# Nanobody substitutions against a bacterial DUF302 protein

The starting design is a nanobody modelled against a bacterial DUF302 domain-containing protein.

Target sequence: MAEDGLITAQSRFGVTETIDRLAEAIERSGLHVFTRIDHAAGARDVGASLRPTELLIFGNPRGGTPLMQDRQLAGIDLPLKALAWEDEDGKIWLSYNDPHWIAERHGLGETSRATVAAMAAGMKKMIAAAAGMDQS

Starting nanobody: QVQLQESGGGLVQAGGSLRLSCAASGYTASIVATGWYRQAPGKEREFVAAITYDGDTEYADSVKGRFTISRDNAKNTVYLQMNSLKPEDTAVYYCAAIRLSDPGVPYWGQGTQVTVSS

Computed backbone of the complex, before any changes:
Amino acid sequence: MAEDGLITAQSRFGVTETIDRLAEAIERSGLHVFTRIDHAAGARDVGASLRPTELLIFGNPRGGTPLMQDRQLAGIDLPLKALAWEDEDGKIWLSYNDPHWIAERHGLGETSRATVAAMAAGMKKMIAAAAGMDQS
Amino acid sequence: QVQLQESGGGLVQAGGSLRLSCAASGYTASIVATGWYRQAPGKEREFVAAITYDGDTEYADSVKGRFTISRDNAKNTVYLQMNSLKPEDTAVYYCAAIRLSDPGVPYWGQGTQVTVSS
Repeated sequence: MAEDGLITAQSRFGVTETIDRLAEAIERSGLHVFTRIDHAAGARDVGASLRPTELLIFGNPRGGTPLMQDRQLAGIDLPLKALAWEDEDGKIWLSYNDPHWIAERHGLGETSRATVAAMAAGMKKMIAAAAGMDQS
Repeated sequence: QVQLQESGGGLVQAGGSLRLSCAASGYTASIVATGWYRQAPGKEREFVAAITYDGDTEYADSVKGRFTISRDNAKNTVYLQMNSLKPEDTAVYYCAAIRLSDPGVPYWGQGTQVTVSS
């Protein structure tokens, strides 16, 4: 389990392209993109600079609702989200919260265990496709 | 549009073993995890074990070390090997297939009875 609950994969593509690819993988999986936030654009709007950084928020109420029925406060970490970002060396990363970490943080019960496992496996699959790492 | 067929239940003495099978048919490509749940009379359904499409496994504390979940992709079948069975394991065991798009809405099998006599 990641120390801080974040899982990070390196992307072969730029930040915008990585998020475009993630959105496509999400749609192929039958999930919905709720919002896309360009943090670098936001920085420019206030006269600052930030290396490329984009957030994608996505999910399906059918997946999130049972978790919130188990522990309502889990909703602070839902829907799921992922951040594509460029580091100071120009490498591109795609990071997300591990659904197992969300479950542990909120004390989700055994009834949520299979759903959490499915979400973690599904995230791993979509992140790999987005980052260009979906080797078979 | 996924159909699940459990088999392998039955009557067994305490300390014995059973192997449950869950064969999936239909539109199985969307399944990212398969799990086993059980429900004893007068009790809530409880989680037993799950296996993801890429082989990660999870177990309820009450069955760790005694039960093993596994998968045969060629047969679209998930197995639950149950060893060191106890009377407390008596329940109807249900297979659940979980899709990425609707992870809170599993497809369920019909259930198979496991009875452990003392």

Numbering is sequential along each chain, not an antibody scheme. Residues belong to the binder unless labelled as the target's.

CDR1, CDR2 and nearby framework lie along the helix around target A114–K125. CDR3 places L100 among target S29, L31, G122 and M126, and D102 beside target R62. All structures and binding outcomes here are computed, not measured. Each step modifies the parent, the best design so far, and only improvements carry forward.

## Step 1: T52I, Y59Q, V105W

With these substitutions, the binder is predicted to fall far short of the parent. T52 originally rests against target A117 and A121, but the variant cannot be placed reliably, leaving the cause unresolved.

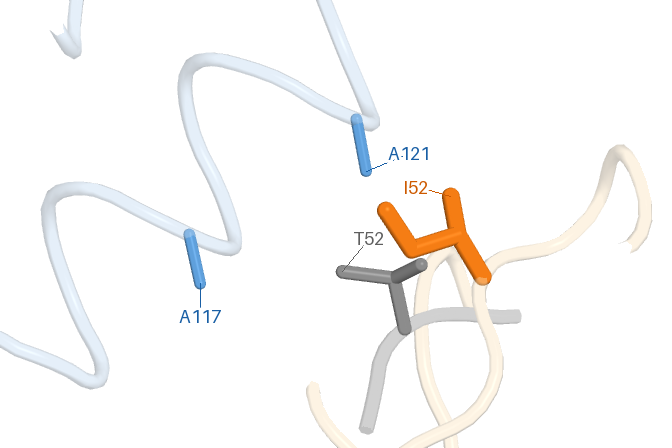
T52I with target A117 and A121 (old side chain gray, new orange, target residues blue). Here and below, any dashes link polar atoms that lie close in one sampled model; the text follows the consensus of the predictions, so the two can differ.

## Step 2: Y53L, Y59S

Y53L and Y59S make predicted binding worse. Y53 lies against target A121 and K125, whereas leucine only grazes A121. S59 keeps the backbone hydrogen bond to target R113, so losing the ring at 53 is the likelier cause.

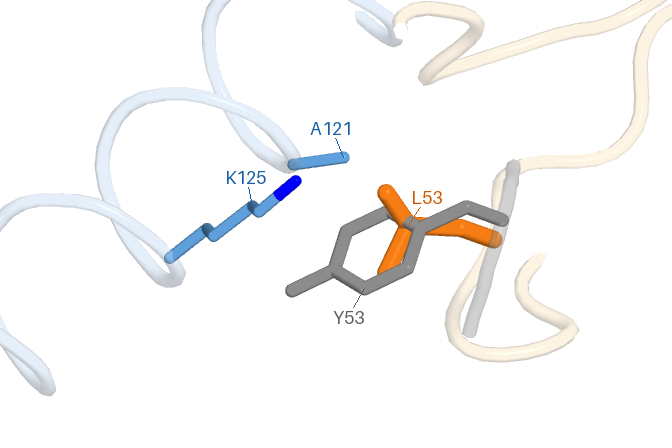
Y53L with target A121 and K125.

## Step 3: T52S

With T52S in place, predicted binding falls sharply, and no reliable complex emerges. Serine lacks threonine's methyl group, which may be needed against the small, nonpolar target A117 and A121.

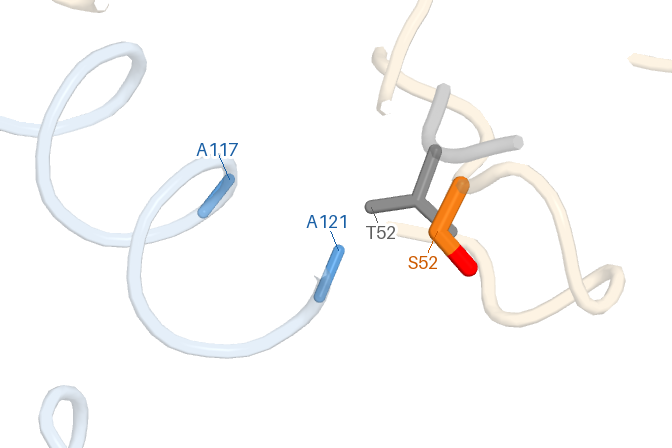
T52S with target A117 and A121.

## Step 4: T52A

If T52A is made, the binder is expected to bind worse. Alanine loses target A117 and only brushes A121. Threonine seems to fit best, though the contacts do not explain why alanine costs less than serine.

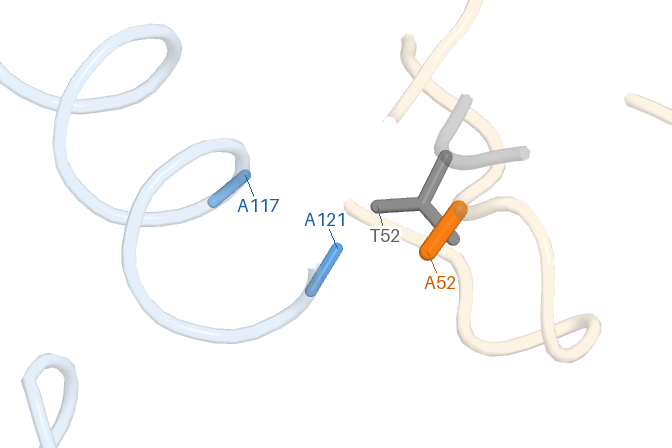
T52A with target A117 and A121.

## Step 5: Y59Q

The Y59Q variant's predicted affinity is about the same as the parent's. The hydrogen bond to target R113 persists; it uses the backbone, which probably explains the tolerance.

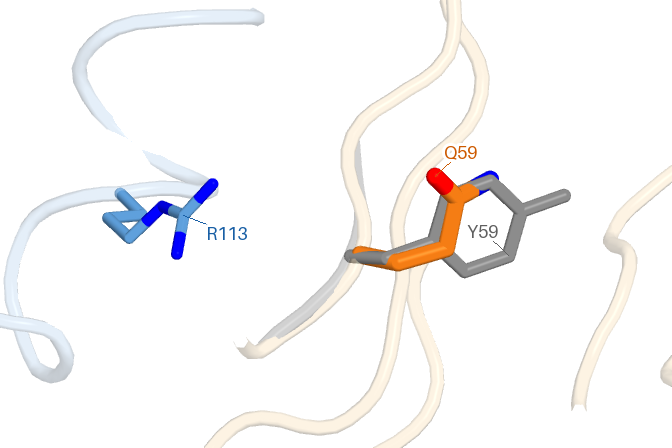
Y59Q with target R113.

## Step 6: D54E, I98V

With D54E and I98V, the modelled binder badly underperforms the parent and has no dependable placement. Lengthening D54 could disturb its salt bridge to target K124, and shortening I98 could loosen packing against target A114 and A118. Neither is tested alone.

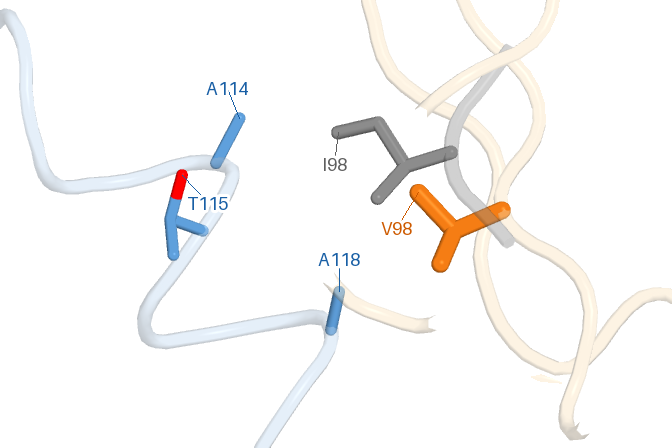
I98V with target A114, T115 and A118.

## Step 7: L100P, G104R

This pair makes predicted binding far worse, and the docking becomes uncertain. Proline may distort CDR3 and sacrifice leucine's contacts with target L31 and M126, while arginine adds bulk and positive charge near target R62.

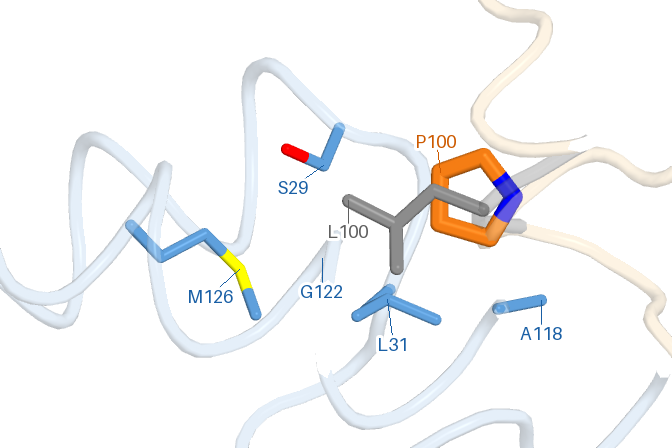
L100P with target S29, L31, A118, G122 and M126.

## Step 8: E58N, Y59H

With E58N and Y59H, computed binding stays about level. H59 retains the backbone bond to target R113. N58 gives up a hydrogen bond to target H100 and a salt bridge to target R113, suggesting that these contribute little.

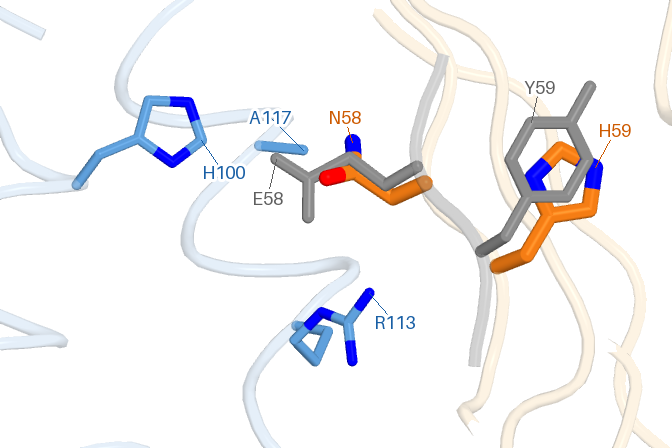
E58N and Y59H with target H100, R113 and A117.

## Step 9: V105E

If V105E is made, the binder is expected to bind better. Valine has no stable target contact, whereas glutamate forms a salt bridge with target R62. This charge pairing plausibly drives the gain, even as E58 loses its polar bonds. The variant becomes the parent.

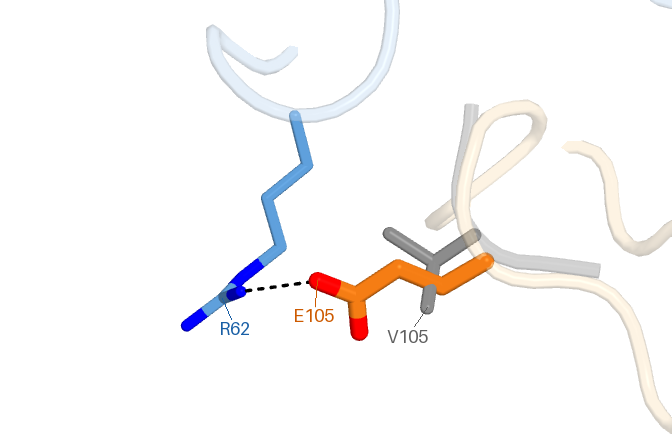
V105E with target R62.

## Step 10: A33P

The A33P variant's predicted affinity is far lower, with no trustworthy pose. A33 sits against target A118; proline restricts the backbone and removes its amide hydrogen, possibly deforming the end of CDR1.

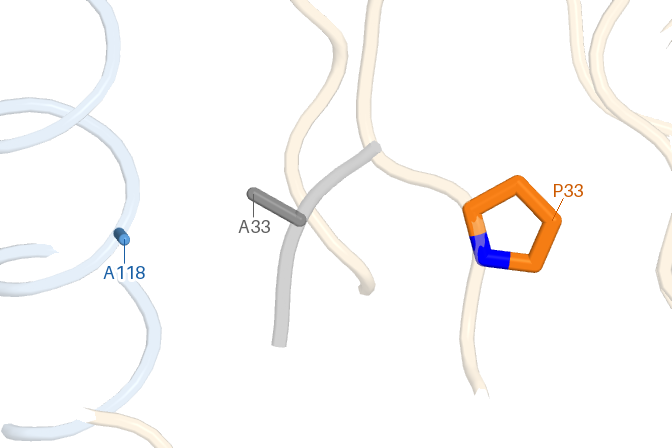
A33P laid onto the parent's pose, with target A118.

## Step 11: A29D, Y53W

With A29D and Y53W, the binder is predicted to outbind the parent. A29 only skims target K125, while D29 makes a backbone hydrogen bond there and a salt bridge to target R28. The larger W53 ring keeps target A121 and K125, adds target K124, and hydrogen-bonds to the target A121 backbone. Either substitution could be responsible, and both carry forward.

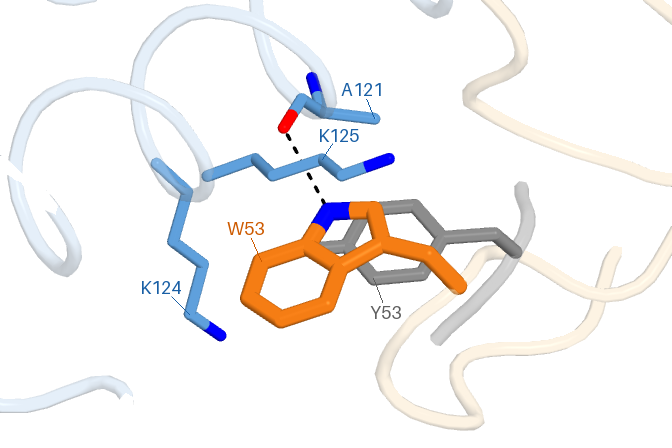
Y53W with target A121, K124 and K125.

## Step 12: D29A, L100Q

D29A and L100Q make modelled binding far worse, and the binder shifts. The salt bridge to target R28 disappears. Glutamine gains hydrogen bonds to target S29 and G122 but loses leucine's packing against target L31 and M119, probably a poor trade in a nonpolar pocket.

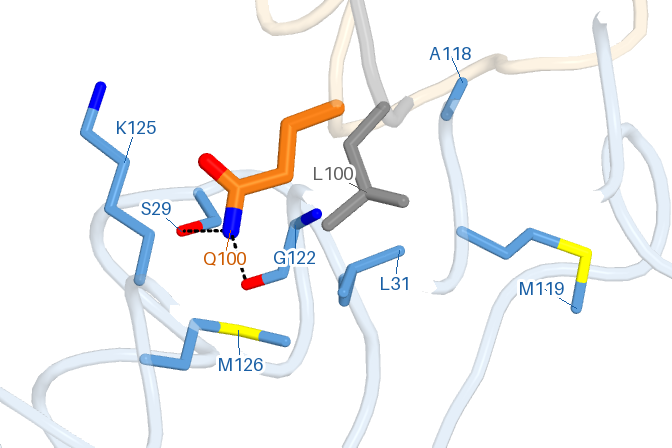
L100Q with target residues including S29, L31, M119 and G122.

## Step 13: R99L, L100F, E105V

With these substitutions, predicted binding drops steeply. F100 additionally reaches target L80 and M123, but the binder moves and D29 loses target R28. Positions 99 and 105 have no stable contact before or after (the E105 salt bridge is already absent in this parent), so their contacts do not explain the drop.

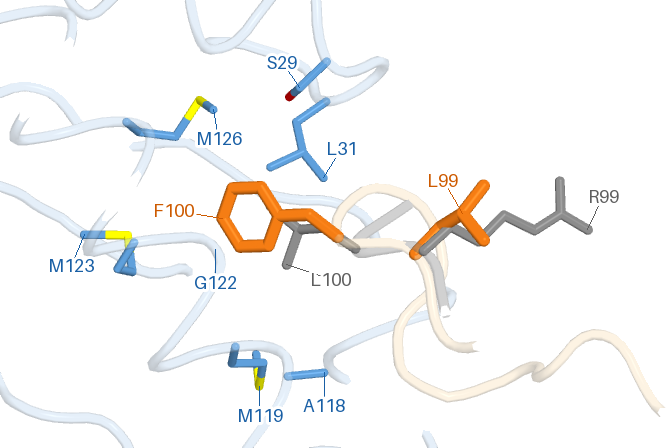
L100F and R99L with target residues including L31, M119, M123 and M126.

## Step 14: S101R, D102S

If S101R and D102S are made, weaker binding is expected. Position 101 loses its backbone hydrogen bond to target N60, and position 102 its salt bridge to target R62. A more positive loop probably suits that arginine poorly.

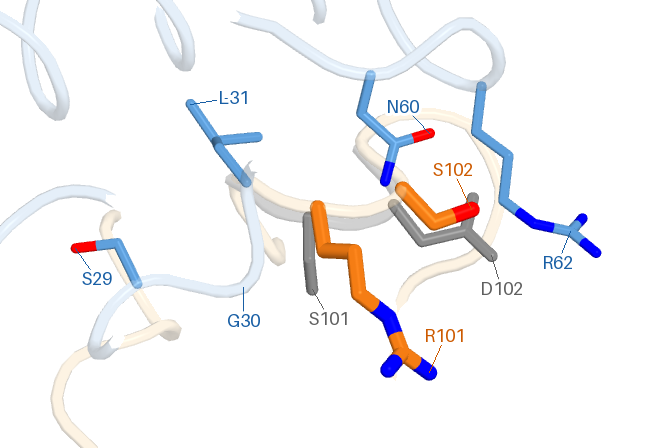
S101R and D102S with target residues including G30, N60 and R62.

## Step 15: V32L, D56E

This variant's computed affinity is far below the parent's. Position 32 loses target A121, the binder shifts, and D29 parts from target R28 and K125. Position 56 remains marginal to target K124, so leucine's bulk against the helix is the likelier, though unproven, cause.

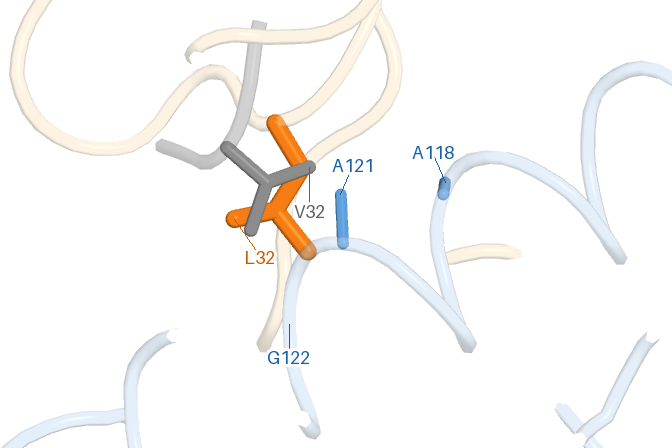
V32L with target A118, A121 and G122.

## Step 16: L100F

With L100F alone, the binder is predicted to roughly match the parent, which stays unchanged. Phenylalanine keeps leucine's contacts and adds target L80 and M123. The pocket appears to accept the ring without a net benefit.

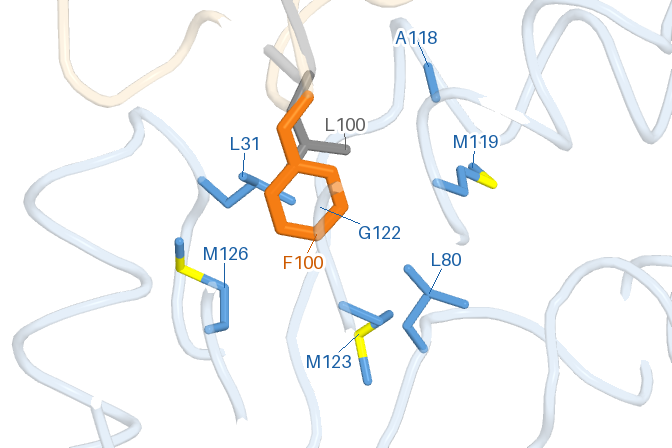
L100F with target residues including L31, L80, M119 and M123.

## Step 17: D29A, L100E, D102E

Together, these make predicted binding far worse and displace the binder. A29 loses target R28 and K125. E100 abandons the nonpolar pocket for target S29 and K125, plausibly because burying a charge is costly. E102 keeps the salt bridge to target R62.

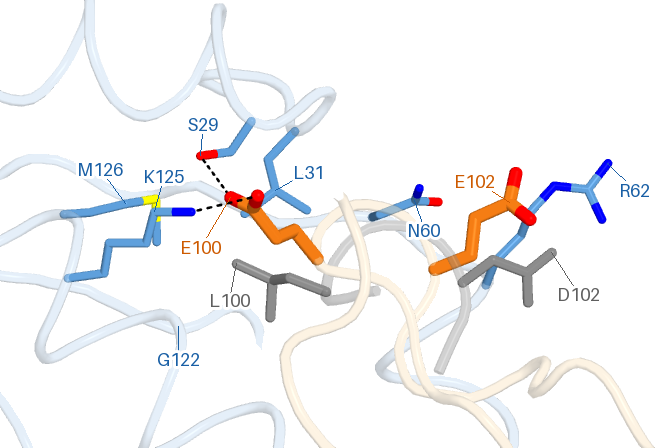
L100E and D102E with target residues including S29, R62 and K125.

## Step 18: A33V, R99L, L100F

With these substitutions, predicted binding rises, and all three are kept. F100 again reaches target L80 and M123, L99 now grazes target A118, and position 33 still has no stable contact. Y27 gains target S29 and G30, while T52 and W53 lose target A121. Since L100F alone is about neutral, the gain seems to need at least one partner, perhaps through loop positioning.

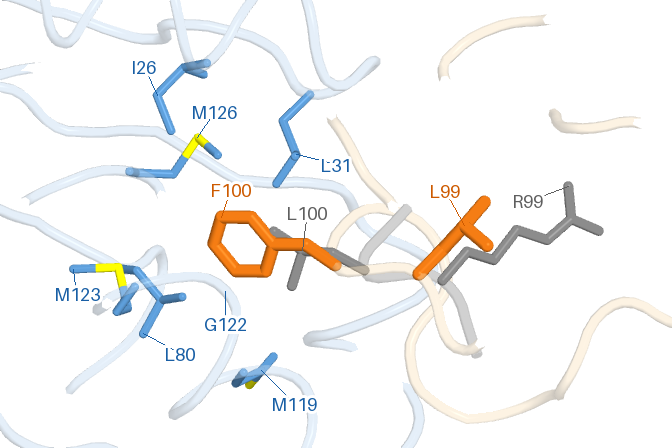
L100F and R99L with target residues including I26, L31, L80 and M123.

## Combined design: A29D, A33V, Y53W, R99L, L100F, V105E

Step 18 gives the best design, with a confidently modelled interface and far better predicted binding than the start.

Final sequence: QVQLQESGGGLVQAGGSLRLSCAASGYTDSIVVTGWYRQAPGKEREFVAAITWDGDTEYADSVKGRFTISRDNAKNTVYLQMNSLKPEDTAVYYCAAILFSDPGEPYWGQGTQVTVSS

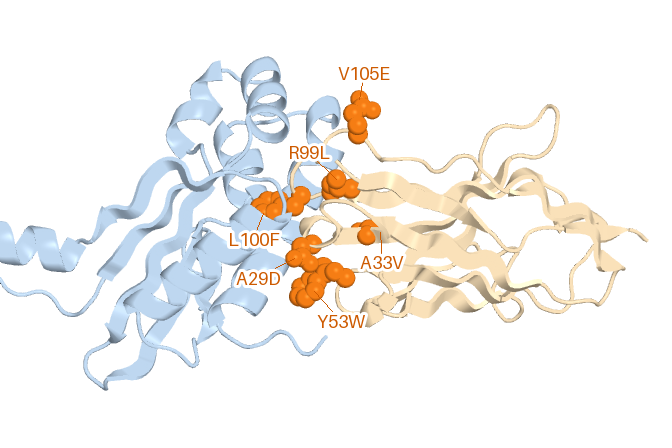
The final complex, with the target pale blue, the binder pale orange and changed side chains as orange spheres.

The predictions favor a hydrophobic leucine or phenylalanine at 100, in the pocket lined by target L31, M119 and M126. They also favor a large aromatic at 53 against target K124 and K125, and compact valine at 32 against the helix.

Around this core, they favor acidic side chains facing basic ones: D29 with target R28, D54 with target K124, and D102 near target R62. E105 is favored too, although its salt bridge does not persist. S101 and P103 add contacts to target N60 and T115 respectively, while position 59 tolerates glutamine or histidine.

The predictions argue against shrinking T52 or placing proline at 33. On evidence from combined substitutions only, they also disfavor polar residues or proline at 100, extra bulk at 32, and a more positive loop beside target R62.